Designing a minibinder against ribonuclease VapC

The target is the bacterial ribonuclease VapC: MILIDSDVLLDVALRQEPFFRESATFLLEAERSPEPACIAWHSVSNVYYVARRRDPDADARGFILSLLEWAAISPTSTESVRYAASLPMDDFEDALQVAAAEACGARHIVTRNLRDYERSPIRAIGPQEALGEAH

The starting binder is: MEEYEVLARMTLEEFIEKIKNAFRKHGIDPESPEARAALFKVSLSLLAYEGEPVRIEMTAELRKKVKGAVPKYAMLKDGIVHVLYRDDDEQ

A model of the two together, with the target as the first chain:
């Protein structure tokens, strides 16, 4: 089980260079992998509204629907938010990602922003490293 | 690339609209959840693998409904989608 961070999803939704190709390739290959993937509930909101604000013609709902064909929403709860609030992380949104990873039993968080997860109890890896582990 | 014949060239936007029209002709609402997911995935795979032939992926149900109306292979290069054909006995 892996958790996919919002930044990887946004790279794809926004076609954001120079990261787009690596993050998009990761998502396409993750769909073909037998390892299950989760997305945090709040990442769906971030993806939709940020993508729509940047490009109203982009099909943000189409992207979300394509992700949900193979990835699940992490089963976070009130306890997940309490857990996130206890983490020694500077960015609370990143702490919420760690809580989502905990709730789905993820062994890794896949993110471009490895430095933001230095204090995470769950290991963060980049999209390129995650591709290597998928064989 | 030597394995593929180029049948047509168009922009990515034109290619997506061509697929939407194929959906409409076969009774599929291009705004339905399944169609929107498929259209996004088509764009994503072409963009992510720019310069390389890709297999146009759809659910088996969608592919059955539009069989022949949506190309099996394409490649995006320099802003142009090349609609590709090869003799494919495997899939």
């Amino acid at each position: 089980m892996i958790l996919i961070d919002s930044d990887v999803l946004l790279d794809v939704a926004l076609r954001q260079e120079p990261f787009f190709r690596e993050s998009a390739t990761f998502l396409l290959e993750a769909e073909r992998s037998p390892e299950p993937a989760c997305i945090a509930w709040h990442s769906v909101s971030n993806v939709y509204y940020v993508a729509r604000r940047r490009d109203p013609d982009a099909d943000a709902r189409g992207f979300i629907l394509s992700l949900l064909e193979w990835a699940a929403i992490s089963p976070t709860s009130t306890e997940s938010v309490r857990y996130a609030a206890s983490l020694p992380m500077d960015d609370f949104e990143d702490a919420l990602q760690v809580a989502a990873a905990e709730a789905c039993g993820a062994r890794h968080i896949v993110t471009r922003n490895l430095r933001d997860y230095e204090r995470s109890p769950i290991r963060a890896i980049g999209p390129q490293e995650a591709l290597g582990e998928a064989h | 690339m030597e394995e593929y014949e180029v049948l047509a060239r168009m922009t990515l936007e034109e290619f997506i609209e061509k697929i939407k029209n194929a959906f409409r002709k076969h009774g599929i609402d291009p705004e339905s959840p399944e169609a929107r997911a498929a259209l996004f995935k088509v764009s994503l795979s072409l963009l992510a693998y720019e310069g390389e032939p890709v297999r146009i992926e759809m659910t088996a149900e969608l592919r059955k409904k539009v069989k022949g109306a949506v190309p099996k292979y394409a490649m995006l290069k320099d802003g142009i989608v090349h609609v590709l054909y090869r003799d494919d006995d495997e899939q």

All structures and changes in binding described here are computed predictions, not measurements.

1. The binder variant with S45M and A48M, modelled with the target, seems to bind more weakly than the starting design. Both positions lie in the binder's helix 2, where S45 rests against target L28, while A48 touches target A24 and hydrogen bonds through its backbone to target R21. The variant cannot be placed reliably. The longer side chains may crowd this close approach, but their effects cannot be separated.

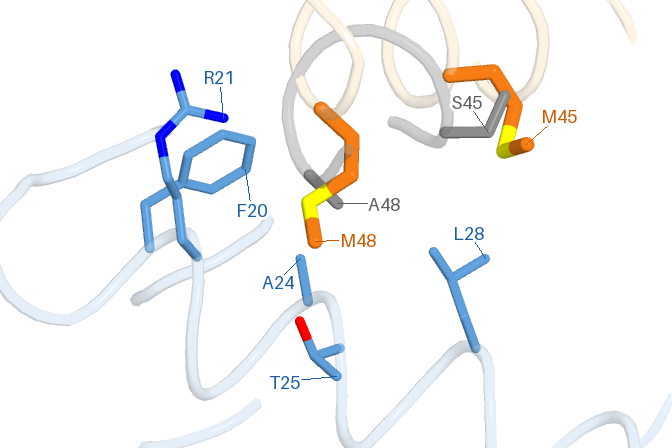
S45M and A48M, with old side chains in gray, new ones in orange, and target residues including R21, A24 and L28 in blue. Here and below, any dashes link polar atoms that lie close in one sampled model; a bond that most other predictions lack is treated as absent in the text.

2. With F40L, predicted binding goes down. F40, in helix 2, lies against target G62 and F63, whereas leucine reaches only F63. Binder A37 and S45 also lose contact with target L65 and L28, respectively, although binder E57 gains a salt bridge to target R32. Glycine has no side chain, so a flat ring probably covers the surface there better than a branched group does.

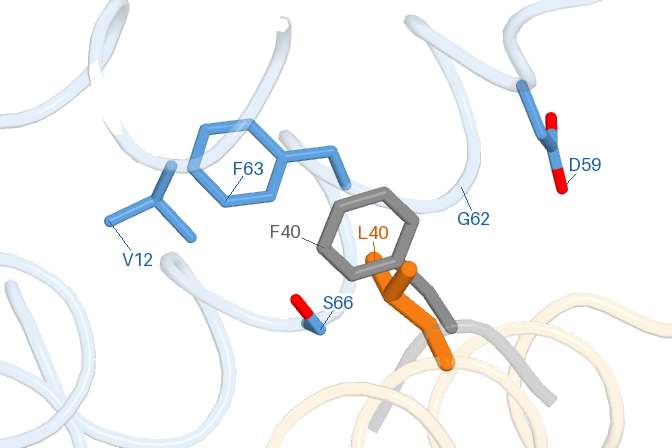
F40L beside target G62 and F63.

3. Here R36K and A37Q lower predicted binding. In helix 2, R36 forms a salt bridge with target D59, and A37 sits against target L65 and S66. No dependable complex emerges for the variant. Lysine keeps the charge with a shorter reach, and glutamine needs more room than alanine, so either could be responsible.

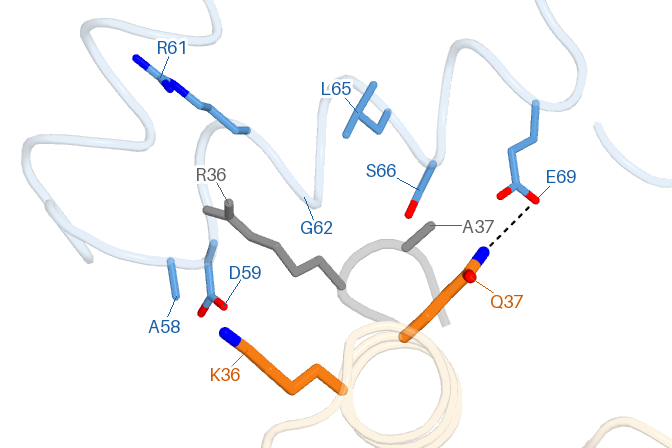
R36K and A37Q with target D59, L65 and S66.

4. Once Y49K is introduced, the binder is expected to bind more weakly. Y49, at the end of helix 2, covers target T25 and L28 and hydrogen bonds to target E29. Lysine makes a salt bridge with E29, but gives up the packing and brings a positive charge near target R32. The ion pair apparently does not repay those costs.

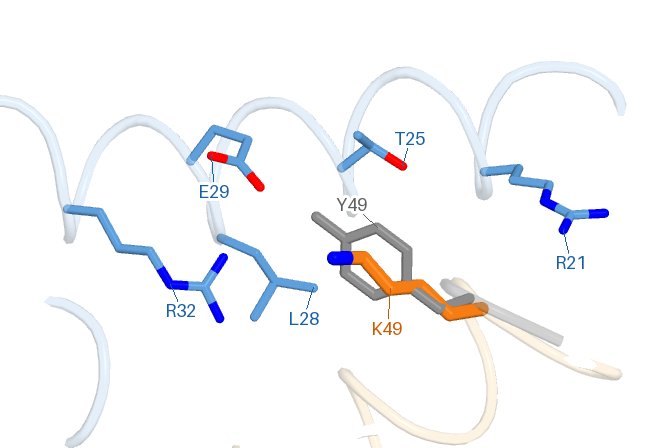
Y49K among target T25, L28, E29 and R32.

5. When S45L is modelled, the stability of the complex is essentially unaffected. Leucine touches target L28 just as serine does, and binder E57 gains a salt bridge to target R32. The larger hydrophobic side chain finds no new partner, which may explain the lack of benefit. The starting design remains the best design so far.

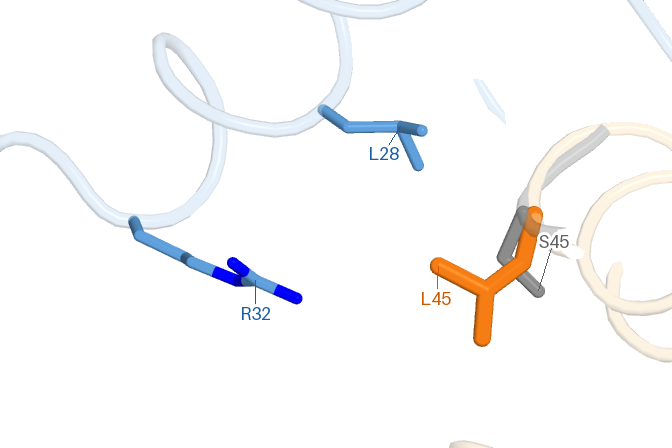
S45L near target L28 and R32.

6. In the variant with S45E and Y49K, the binder's predicted hold on the target is weaker. E45 only grazes target L28, and K49 trades the tyrosine's contacts for a glancing one with target R21. Binder A48 also leaves target A24, and binder E50 loses its backbone hydrogen bond to R21. Y49K is unfavorable alone, so the part played by S45E is uncertain.

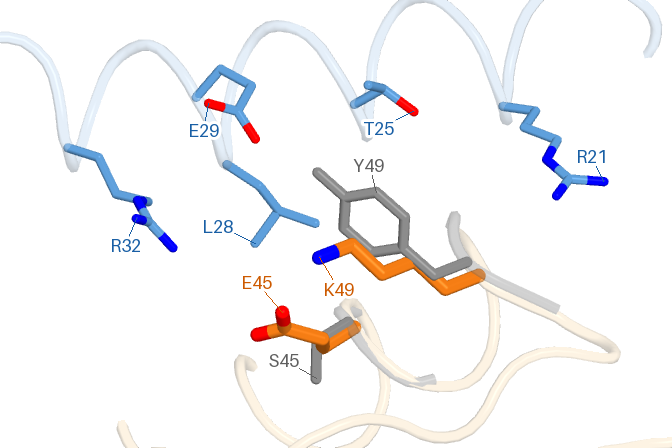
S45E and Y49K with target R21, T25, L28 and E29.

7. The variant with F40E and Y49R appears, in the model, to be a weaker binder, and its position on the target is unresolved. It lacks both the ring that meets target G62 and F63 and the ring that covers target T25 and L28. Charged groups are costly to bury and probably make poor replacements, though neither substitution is tested alone.

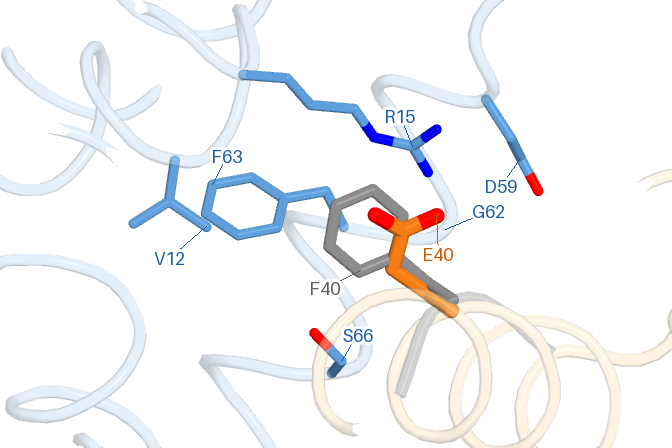
F40E beside target D59, G62 and F63.

8. With S45K and L47E, computed binding stays about where it is. L47, in helix 2, leans on target R15 and F20; glutamate keeps those contacts and adds a salt bridge to R15. K45 still touches target L28 but lies near the like charge of target R32. Attraction and repulsion may cancel, or both may be small. Neither substitution is carried forward from this design.

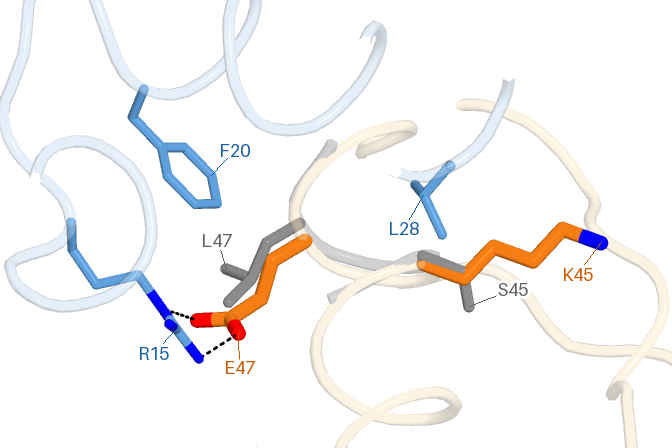
S45K and L47E with target R15, F20 and L28.

9. Here F40N and L44W reduce predicted binding. L44, in helix 2, nestles among target V12, F20, A24 and L28, and tryptophan extends this to target L27 and F63. N40 stays against target G62 and F63 and hydrogen bonds to the backbone of target D59. Binder S43 and E57 gain polar contacts with target R15 and R32, respectively. These added contacts do not explain the decline; losing the ring at 40 or overfilling the site at 44 might.

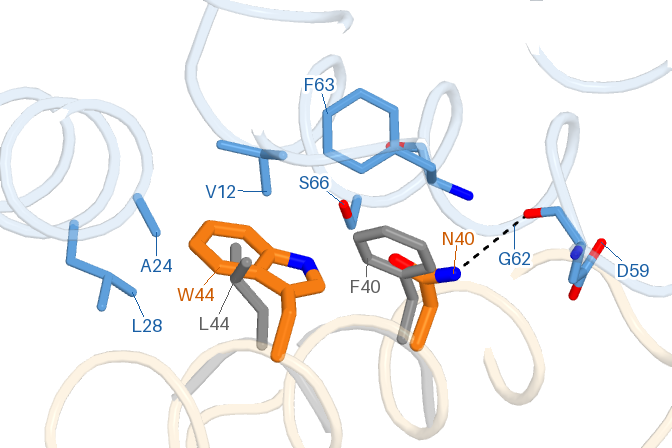
F40N and L44W among target V12, A24, L28, D59 and F63.

10. Once F40W and S45L are introduced, the binder is predicted to be neither appreciably tighter nor weaker. W40 retains target G62 and F63, reaches target V12, A13 and D59, and hydrogen bonds to the D59 backbone. L45 stays on target L28 and binder E57 pairs with target R32, while binder Y49 loses target T25. Since S45L alone is about neutral, a larger ring at 40 seems tolerated without being rewarded.

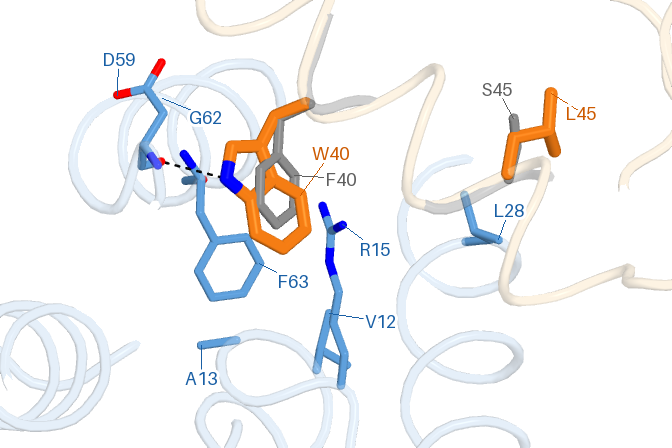
F40W and S45L with target V12, A13, L28, D59, G62 and F63.

11. When R36F and L47E are modelled, the complex is destabilized. F36 lies against target L65 but cannot replace the salt bridge to target D59, while E47 again pairs with target R15. Elsewhere, binder F40 gains contact with D59 and binder E57 with target R32, and binder E50 loses its hydrogen bond to target R21. The missing charge at 36 is a plausible cause, but this design does not isolate it.

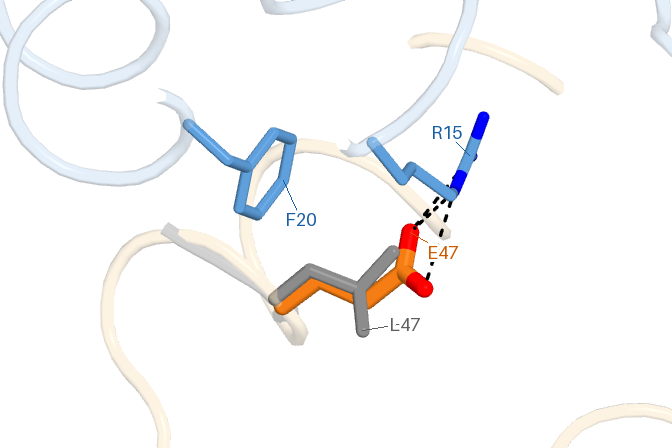
L47E beside target R15 and F20.

12. In the variant with R36V and L44E, the binder's computed hold is far weaker, and no trustworthy bound arrangement is found. Valine cannot pair with target D59, and glutamate would put a charge into the nonpolar patch of target V12, F20, A24 and L28. Both changes could contribute.

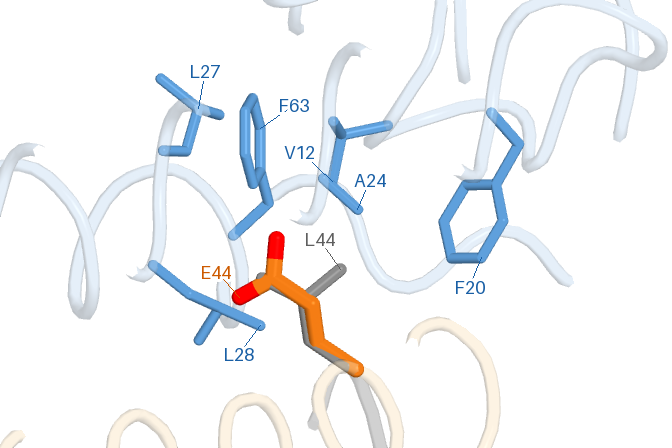
L44E among target V12, F20, A24 and L28.

13. The F40Y variant, modelled in complex with the target, seems a stronger binder. Tyrosine lies against target G62 and F63 just as phenylalanine does, so the contacts do not explain the gain. It preserves the flat ring that this surface appears to prefer and adds a hydroxyl at its edge. This becomes the best design so far, and F40Y is carried forward.

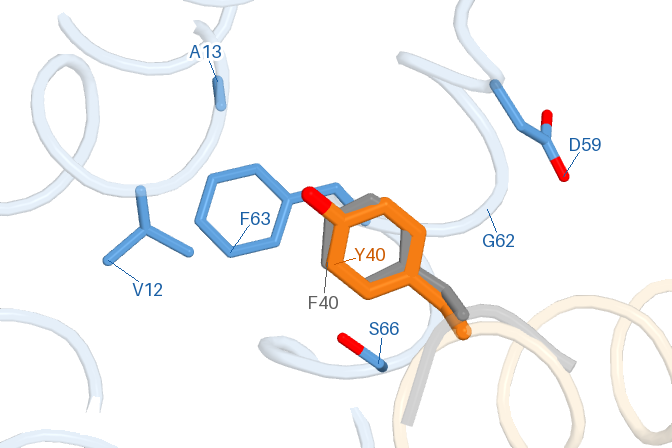
F40Y with target D59, G62 and F63.

14. With A8E and T59S added, predicted binding goes up. Binder position 8, in strand 1, has no lasting target contact before or after. Binder T59, in a loop, just brushes target E69, and serine makes no persistent contact. Binder K41 also loses packing with target S66 and a salt bridge to E69. Nothing in these contacts accounts for the improvement, and both substitutions are kept in the best design so far.

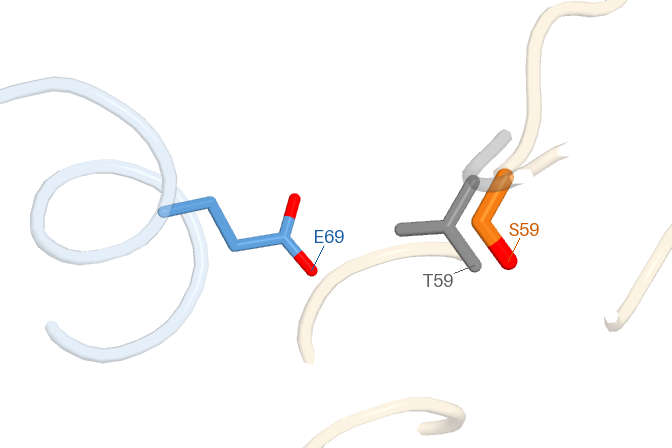
T59S near target E69.

15. Here L44K sharply lowers predicted binding. In the best design so far, L44 fits against target V12, F20 and L28; with lysine, the binder has no reliable placement. Together with the design containing L44E, this suggests that the patch accepts neither sign of charge, probably because it offers nothing to replace the surrounding water. Leucine stays.

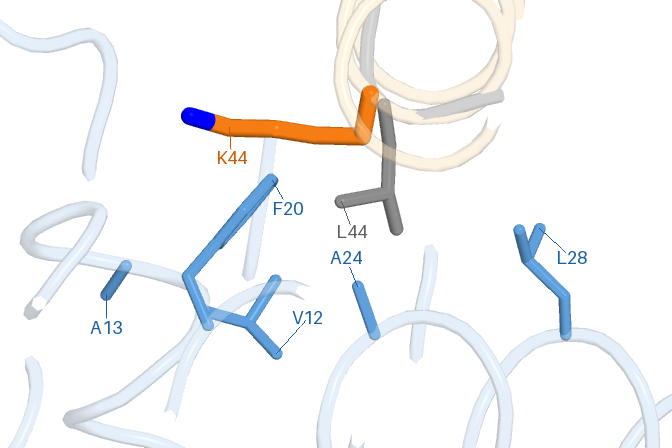
L44K among target V12, F20 and L28.

16. Once L47E and H82Y are introduced, the binder is predicted to bind more tightly than the best design so far. E47 keeps leucine's contacts with target R15 and F20 and adds a salt bridge to R15. Binder Y40 now hydrogen bonds to the same arginine, while binder A48 loses its backbone hydrogen bond to target R21. Position 82, in strand 3, makes no sustained target contact with either side chain. The polar network around R15 may help, but neither substitution is isolated, and both are kept.

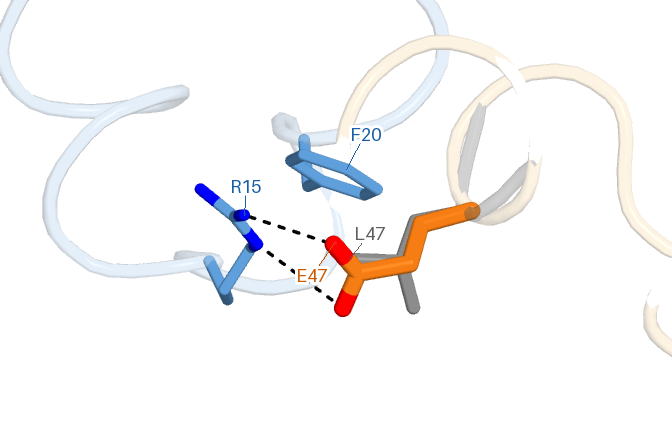
L47E with target R15 and F20.

The best design overall carries A8E, F40Y, L47E, T59S and H82Y. It is predicted to bind far better than the starting design, with a confidently modelled interface.

Its sequence is: MEEYEVLERMTLEEFIEKIKNAFRKHGIDPESPEARAALYKVSLSLEAYEGEPVRIEMSAELRKKVKGAVPKYAMLKDGIVYVLYRDDDEQ

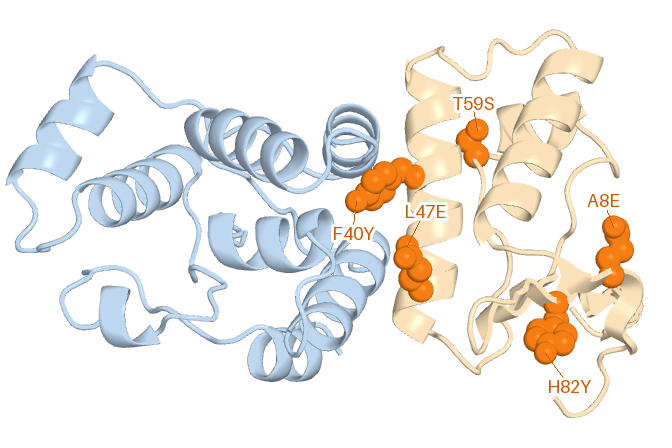
The final complex, with the target in pale blue, the binder in pale orange, and side chains that differ from the start as orange spheres.

The predictions favor a binder whose helix 2 presents a hydrophobic center flanked by complementary charges. At the center, they favor leucine at 44 against target V12, F20 and L28, and an aromatic ring at 40 over target G62 and F63, with tyrosine the best of those tried. Tyrosine at 49 combines packing on target T25 and L28 with a hydrogen bond to target E29. Around these, binder R36, K41, E47 and the loop residue E50 pair with target D59, E31, R15 and R21, respectively. Compact residues remain where the helices meet, with binder P33 and A37 by target L65 and binder A48 by target A24. Position 45 accepts leucine without gaining from it.

The predictions argue most strongly against a charge at 44, and also against giving up the rings at 40 and 49. Replacing R36 or enlarging A37 or A48 looks risky too, although that evidence comes only from paired substitutions.